Researcher: The target is the serine-protein kinase RsbW from Pseudomonadota: MECAEPLVTVSFCSRASRLRLLRSVMRDAAELAKLDESQTDAMVLAVNEACMNVIQHAYGMAPDGRVDVSVIQERGALVIQVRDYADKVDVDQIRSRELDDIRPGGLGVYLMNTLMDECEFIEPPADGGNLLQMKIFTREQGEDNDISG

The starting design is this 92-residue minibinder: MSLIEFVKENKSLSDEELVKKLLKNPGILKSKKGLPKEAGETLDEALDVITENPKEVDKYLAGEGNDQAVKIAVGEILRIVMFLKYLIKKKQ

This is the structural model for those sequences.
Amino acid sequence: MECAEPLVTVSFCSRASRLRLLRSVMRDAAELAKLDESQTDAMVLAVNEACMNVIQHAYGMAPDGRVDVSVIQERGALVIQVRDYADKVDVDQIRSRELDDIRPGGLGVYLMNTLMDECEFIEPPADGGNLLQMKIFTREQGEDNDISG
Amino acid sequence: MSLIEFVKENKSLSDEELVKKLLKNPGILKSKKGLPKEAGETLDEALDVITENPKEVDKYLAGEGNDQAVKIAVGEILRIVMFLKYLIKKKQ
Repeated sequence: MECAEPLVTVSFCSRASRLRLLRSVMRDAAELAKLDESQTDAMVLAVNEACMNVIQHAYGMAPDGRVDVSVIQERGALVIQVRDYADKVDVDQIRSRELDDIRPGGLGVYLMNTLMDECEFIEPPADGGNLLQMKIFTREQGEDNDISG
Repeated sequence: MSLIEFVKENKSLSDEELVKKLLKNPGILKSKKGLPKEAGETLDEALDVITENPKEVDKYLAGEGNDQAVKIAVGEILRIVMFLKYLIKKKQ
């Protein structure tokens, strides 16, 4: 089974000062993925909110937490994964619930749910932490020009 | 004038410039007309910080601000501005 390689992965410390750079990278990644301008704006803002949620709530504004953001293009969706290394959320209490039930954030949670087509915590890699996955559904393109250049 | 109307009339400004204008005229931040509840609650909290710390706000506007509560409040206003610009653009 072939694994989809990310368009980009960004790692940074849990400092809000890094979010301007992150937004710039995410905008370029969205353009590379051919999102329209509205989808690009939505993705950039939602990723900003997810990362602020990690900084504020997972790390409690401590500046030395690690945050990883990956952008993965799938057939029919652009997938964004935000990883932290804080204490795990109890996954057994989280079924198909609102993001607010897992990590209450008020405005940030509202924005992520409003801007993205899917938001859910999923099982992280074995090193622990939490993994938030967000998706923007895209219209599938034909595969007639899937020729390597 | 509501916050939404203010953002619409100033949409050509950068997000930072728009926020600076709001800090200079914070009465606009009192209007919750057309805002979702979560944004209104965040705006109220940010407004309280801004009005309770006028010297630190002046320092922020001068590029010298270091107060953490003011920095957080400015960030919250920025997020709301970004979201309102998105909504305005989406309706067009």

How does it sit?

Modeller: Every structure and outcome here comes from computer prediction, not from an assay. The binder's sixth helix supplies most contacts. Its Arg79, Ile80, Met82, Phe83 and Tyr86 cover a largely hydrophobic target surface that includes Leu45, Leu107, Tyr110, Leu111 and Leu115. Arg79 forms a salt bridge with the target's Glu49, and Lys89 with its Glu37 and Asp41. The binder's fourth helix and nearby Pro36 lean on Leu107 and Tyr110.

Researcher: What does Glu38→Leu + Thr42→Ile do? In the fourth helix, these residues rest on the target's Tyr110 and Leu107 respectively.

Modeller: The mutant ranks lower than the start, which remains the working design. No reliable pose emerges, so the cause is unclear, and neither swap can be blamed individually.

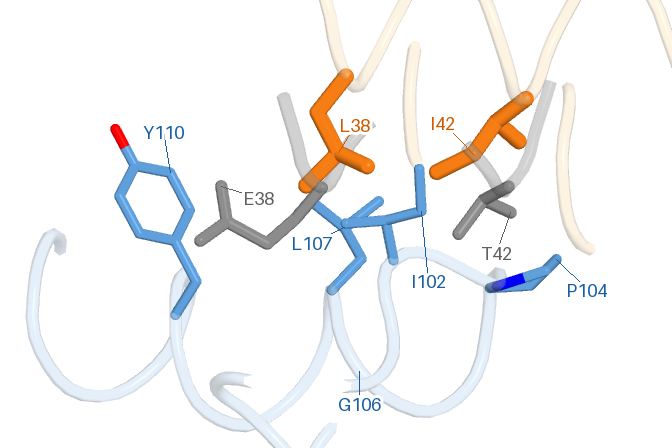
Glu38→Leu + Thr42→Ile near the target's Leu107 and Tyr110, with old side chains gray, new ones orange and target residues blue. Only one of the repeated predictions is pictured each time, with dashes for its possible hydrogen bonds; only those that persist from model to model count as bonds in the text.

Researcher: And Glu38→Asp alone, shortening the side chain that meets Tyr110?

Modeller: The predicted effect is negative, and the binder's placement is uncertain. Aspartate keeps the charge, so the missing methylene may matter for reach or helix stability.

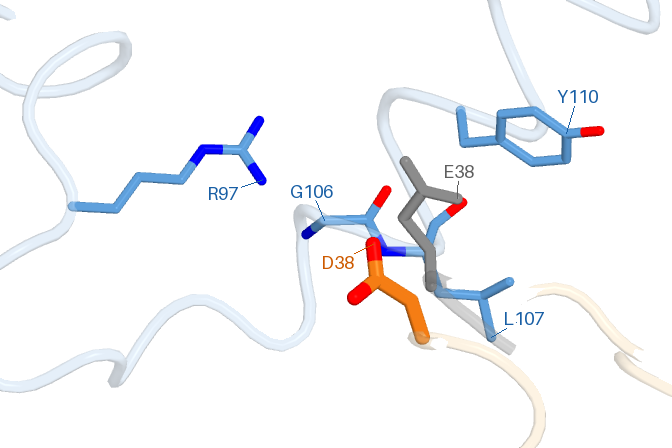
Glu38→Asp near the target's Gly106, Leu107 and Tyr110.

Researcher: In the sixth helix, Phe83 lies against the target's Leu45, Tyr110, Leu111 and Thr114. What about Phe83→Val?

Modeller: That ranks far lower, without a dependable pose. Valine is hydrophobic but probably too small to span the patch the ring covers.

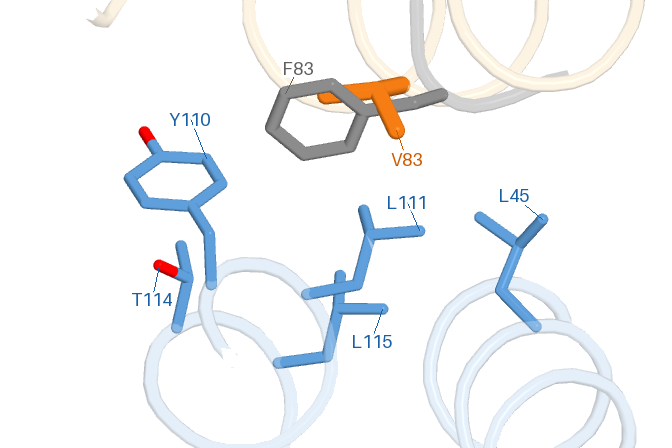
Phe83→Val among the target's Leu45, Tyr110, Leu111 and Thr114.

Researcher: How about Glu38→Gln + Glu76→Tyr? Glu38 touches Tyr110, while Glu76, in the sixth helix, only grazes the target's Gln56 and Leu107.

Modeller: The ranking is about level, so neither is kept. Gln38 contacts both Leu107 and Tyr110, and Tyr76 hydrogen-bonds to Gln56. Position 38 may need length and polarity more than charge, though the two swaps could offset each other.

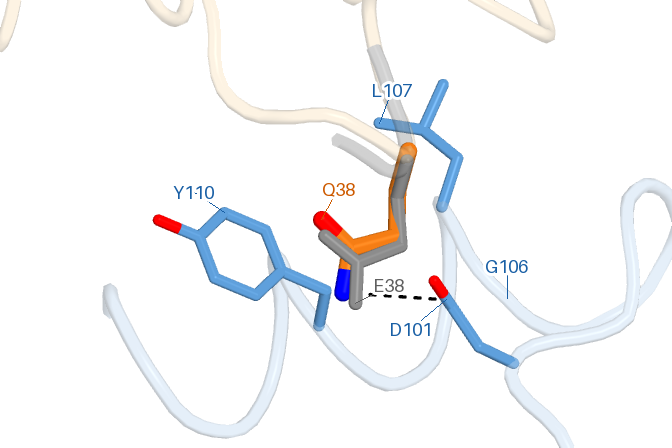
Glu38→Gln near the target's Leu107 and Tyr110.

Researcher: What happens with Ile72→Met + Leu78→Glu? Both sit in the sixth helix, with no lasting target contact.

Modeller: This mutant ranks higher and becomes the working design. Met72 just brushes the target's Gln56, Glu78 has no consistent partner, and Phe83 loses Leu45. Those contacts don't explain the gain, and the credit belongs to the pair.

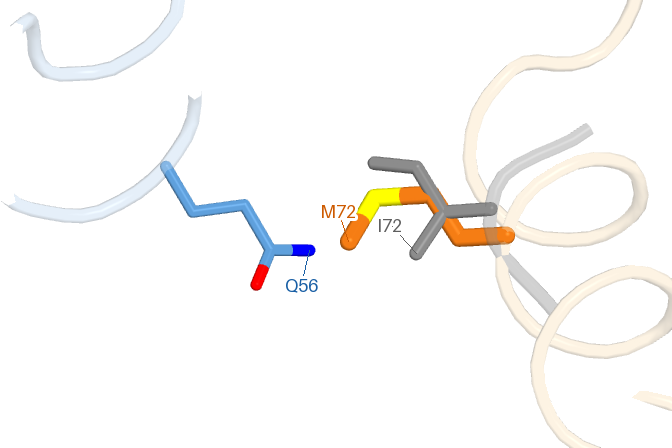
Ile72→Met beside the target's Gln56.

Researcher: Phe83 now meets the target's Tyr110, Leu111, Thr114 and Leu115. What does Phe83→Lys give?

Modeller: A strongly negative predicted effect, with no trustworthy pose. Lysine lacks the broad ring, and burying its charge among leucines is likely costly.

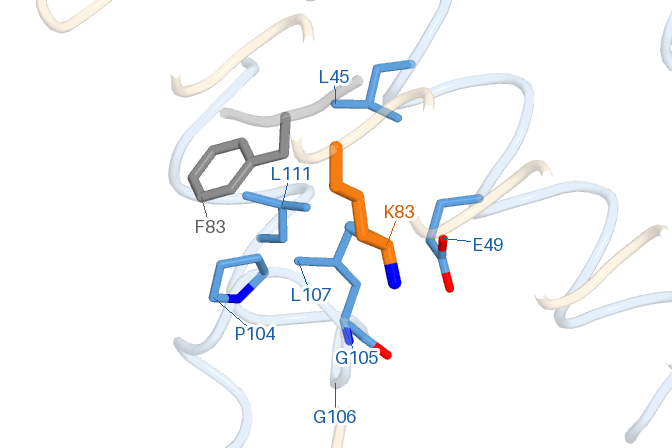
Phe83→Lys near the target's Leu45, Leu107 and Leu111.

Researcher: Arg79 lies on the target's Leu107 and makes the salt bridge to Glu49. What if Arg79→Glu reverses its charge?

Modeller: The ranking hardly moves, and Arg79 stays. Glu79 sits near the like-charged Glu49, but hydrogen-bonds to the target's Asn48 and touches Leu111. Meanwhile the binder's Glu78 gains a salt bridge with the target's Arg23, which Met82 also reaches. These additions may compensate for the lost bridge.

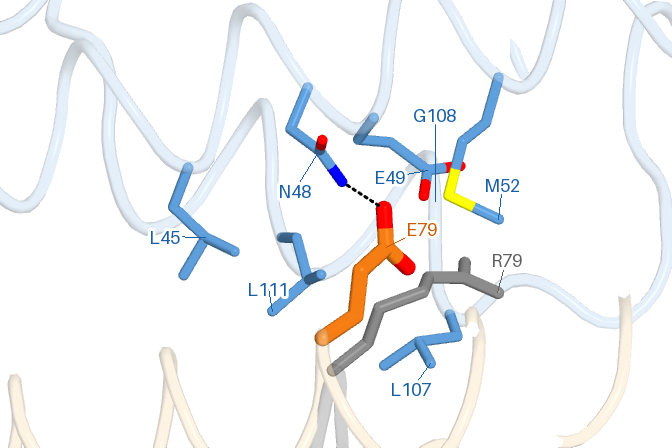
Arg79→Glu near the target's Asn48, Glu49 and Leu111.

Researcher: What about Glu38→Thr + Thr42→Arg? Glu38 currently touches the target's Gly106 and Tyr110, and Thr42 its Leu107.

Modeller: They rank much lower, and no convincing pose is found. Threonine may be too short at 38, or arginine too bulky and charged beside Leu107; the pair can't separate these explanations.

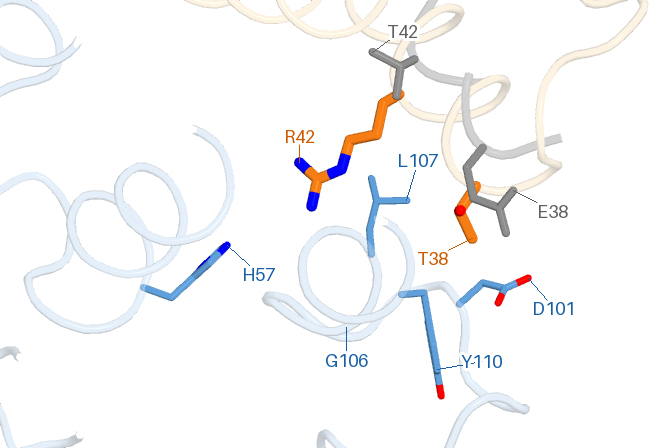
Glu38→Thr + Thr42→Arg near the target's Gly106, Leu107 and Tyr110.

Researcher: Gly75, in the sixth helix, has no regular contact with the target. How does Gly75→Asn fare?

Modeller: The predicted effect is positive, and Asn75 joins the working design. It settles against the target's Met52, as does the binder's Met72. A side chain here plausibly fills space that glycine leaves empty.

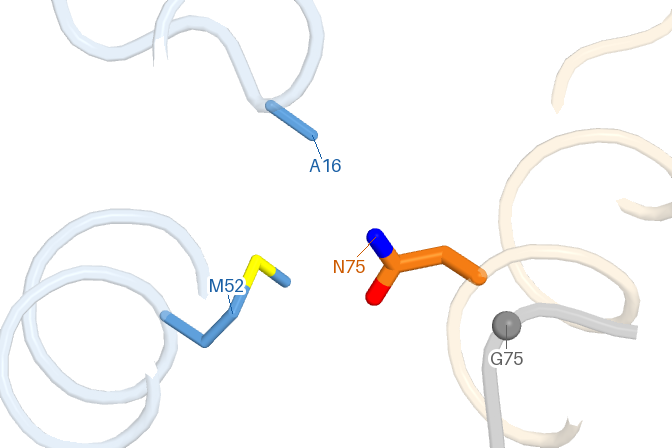
Gly75→Asn beside the target's Ala16 and Met52.

Researcher: And Phe83→Glu, where the ring now rests on Tyr110 and Leu111?

Modeller: It ranks far lower. Glu83 keeps only Leu111, and the binder shifts: its Glu16, Lys71 and Met72 reach the target's Arg20, Ser17 and Ala16, while Pro36, Glu38 and Thr42 lose their hold on Tyr110 and Leu107. A carboxylate seems a poor substitute for the ring on this nonpolar patch.

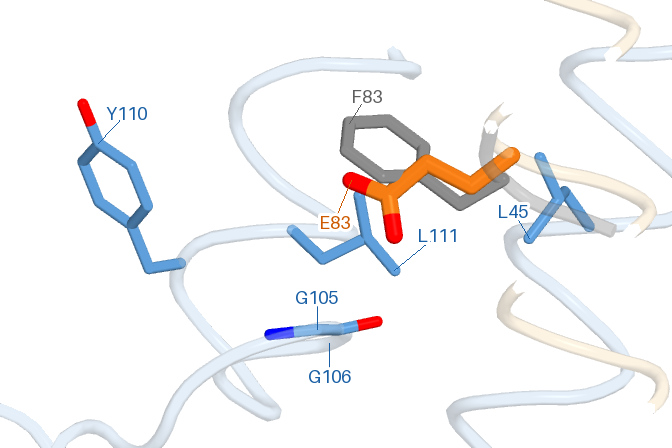
Phe83→Glu near the target's Leu45, Tyr110 and Leu111.

Researcher: What comes of Lys37→Met + Glu45→Asp, two fourth-helix positions without stable target contacts?

Modeller: The predicted effect is large and negative. Neither new residue engages the target. Elsewhere, Arg79 gains the target's Leu107 but loses Met52, and Met72 loses both Met52 and Met61. The effect looks indirect, and the contacts don't show which swap causes it.

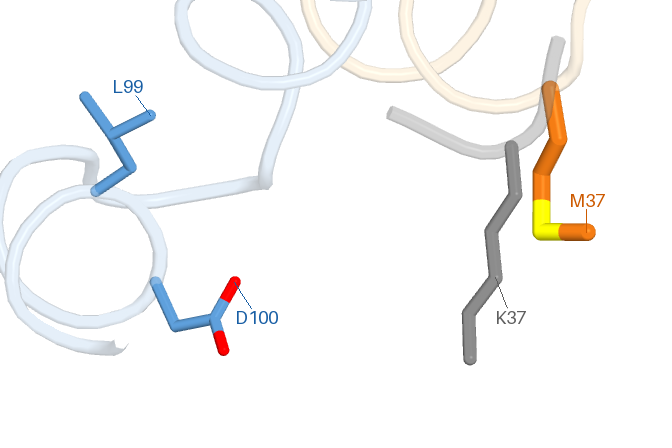
Lys37→Met near the target's Leu99 and Asp100.

Researcher: How about Glu78→Lys + Phe83→Ile? Glu78 lightly touches the target's Arg23, and Phe83 still lies on Tyr110 and Leu111.

Modeller: That mutant ranks far below the working design, with its pose unresolved. Lysine could repel Arg23, and isoleucine may underfill the ring's site as valine seems to. Either or both could be responsible.

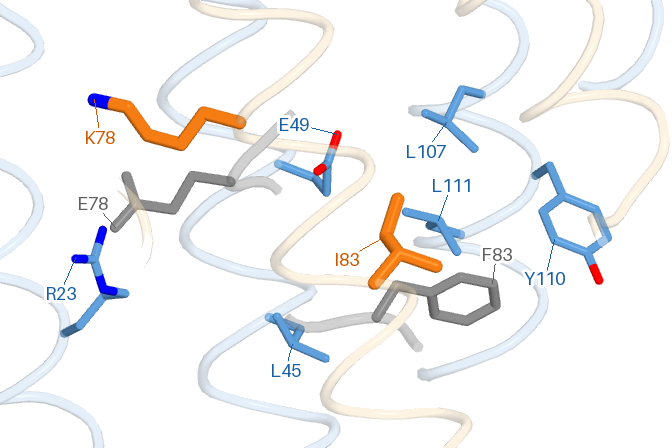
Glu78→Lys + Phe83→Ile near the target's Arg23, Tyr110 and Leu111.

Researcher: What does Glu38→Phe do, in place of the glutamate against Gly106 and Tyr110?

Modeller: It ranks much lower. Phe38 retains Tyr110 but not Gly106, and the target's Leu45 loses the binder's Tyr86 while gaining Phe83. Taken with the other swaps here, this suggests that the site prefers a long, flexible, polar side chain.

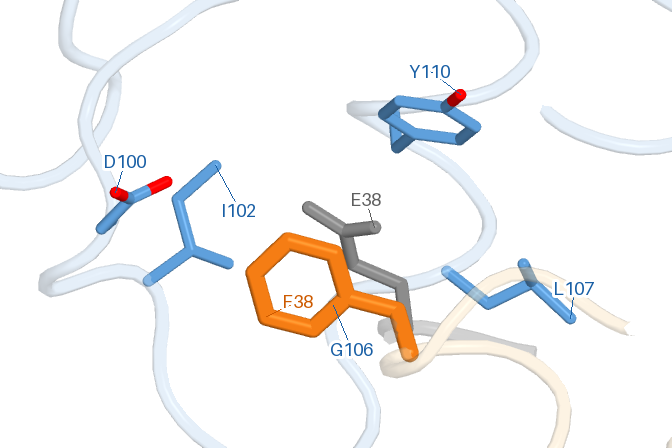
Glu38→Phe near the target's Gly106 and Tyr110.

Researcher: And Glu41→Lys + Asn75→Leu? The binder's Glu41, in the fourth helix, has no persistent contact, while Asn75 touches the target's Met52.

Modeller: The predicted effect is roughly neutral, so the working design stands. Lys41 stays unengaged, Leu75 meets the target's Ala16 instead of Met52, and Arg79 also loses Met52. Filling position 75 may matter more than polarity, though the second swap clouds that reading.

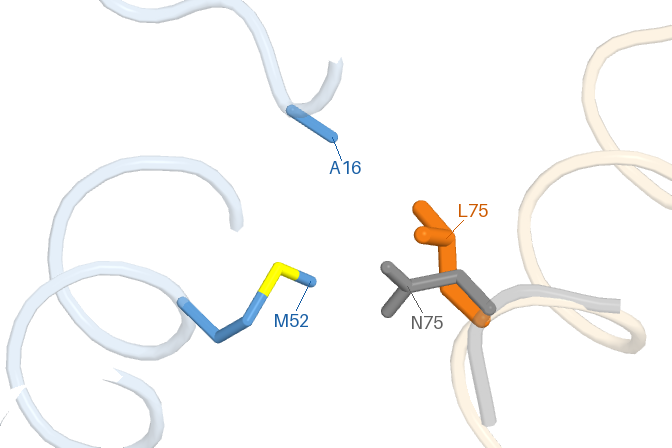
Asn75→Leu beside the target's Ala16 and Met52.

Researcher: What about Lys37→Phe on its own? That lysine has no consistent partner on the target.

Modeller: The mutant ranks far lower. Phe37 reaches the target's Leu107, and Gln68 and Met72 pick up its Met61 and Ala16, but Pro36 loses Tyr110 and Glu38 loses Gly106. The ring may unsettle its neighbours. Since the mutant containing Met37 also falls, losing lysine itself could matter.

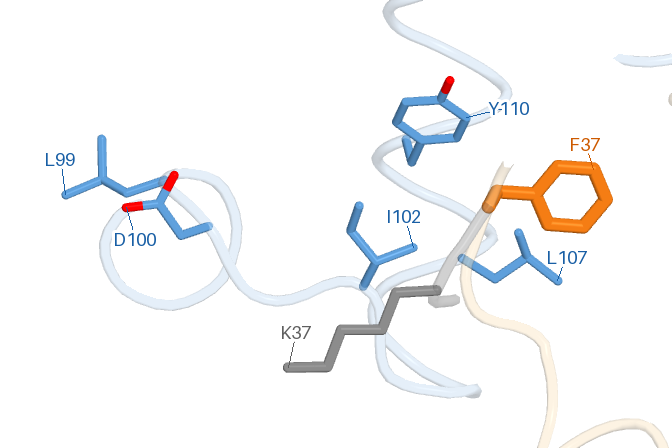
Lys37→Phe near the target's Leu107 and Tyr110.

Researcher: Lys71, in the sixth helix, also lacks a lasting contact. What does Lys71→Met do?

Modeller: It ranks higher and is carried forward. Met71 nestles against the target's Ala16 and Ser17. The binder's Glu16 meets the target's Arg20, and its Glu45 forms a salt bridge with Arg103. Pro36 and Glu38 release Tyr110, and Tyr86 leaves the target's Asp41. An uncharged, flexible side chain probably fits this arginine-flanked spot better than lysine.

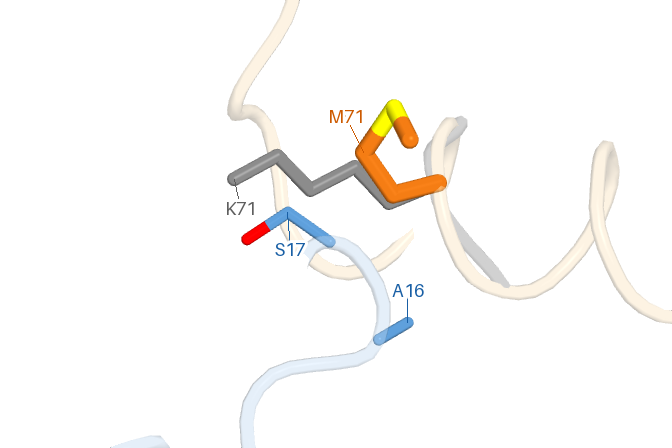
Lys71→Met beside the target's Ala16 and Ser17, with the old binder laid onto the new pose.

Researcher: Which design comes out best overall?

Modeller: The one carrying Lys71→Met + Ile72→Met + Gly75→Asn + Leu78→Glu: MSLIEFVKENKSLSDEELVKKLLKNPGILKSKKGLPKEAGETLDEALDVITENPKEVDKYLAGEGNDQAVMMAVNEIERIVMFLKYLIKKKQ

It ranks far higher than the start, with a confidently predicted interface. All four swaps lie in the sixth helix.

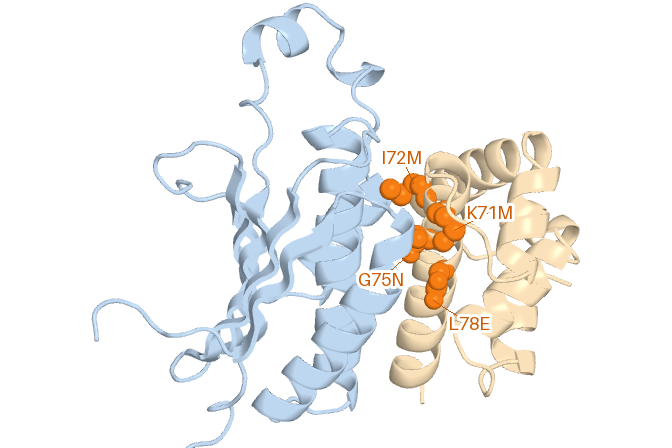
The whole final complex, with the target pale blue, the binder pale orange and side chains that differ from the start as orange spheres.

Researcher: So what does this target want from a binder?

Modeller: The predictions favor one long helix with a hydrophobic anchor. Phe83 covers the target's Leu45, Tyr110 and Leu111, supported by the binder's Ile80, Met82 and Tyr86. Earlier in that helix, they favor flexible nonpolar side chains: Met71 on the target's Ala16 and Ser17, and Met72, which arrives together with Glu78, against Met52, Ile55 and Met61. Position 75 does better filled, and in the final model Asn75 hydrogen-bonds to the target's Arg23 and Ala16 backbone.

Complementary charges line the edges. The binder's Glu16, Glu45 and Glu78 pair with the target's Arg20, Arg103 and Arg23, and Lys89 with its Glu37 and Asp41, though none of these bridges is tested in isolation. The bridge from Arg79 to the target's Glu49 appears replaceable.

In the fourth helix, the predictions favor keeping Lys37, a long polar residue at 38, and Thr42, which is only swapped in pairs. They weigh against small or charged replacements for Phe83, aspartate at 38, and phenylalanine at 37 or 38, even where the ring makes a new contact.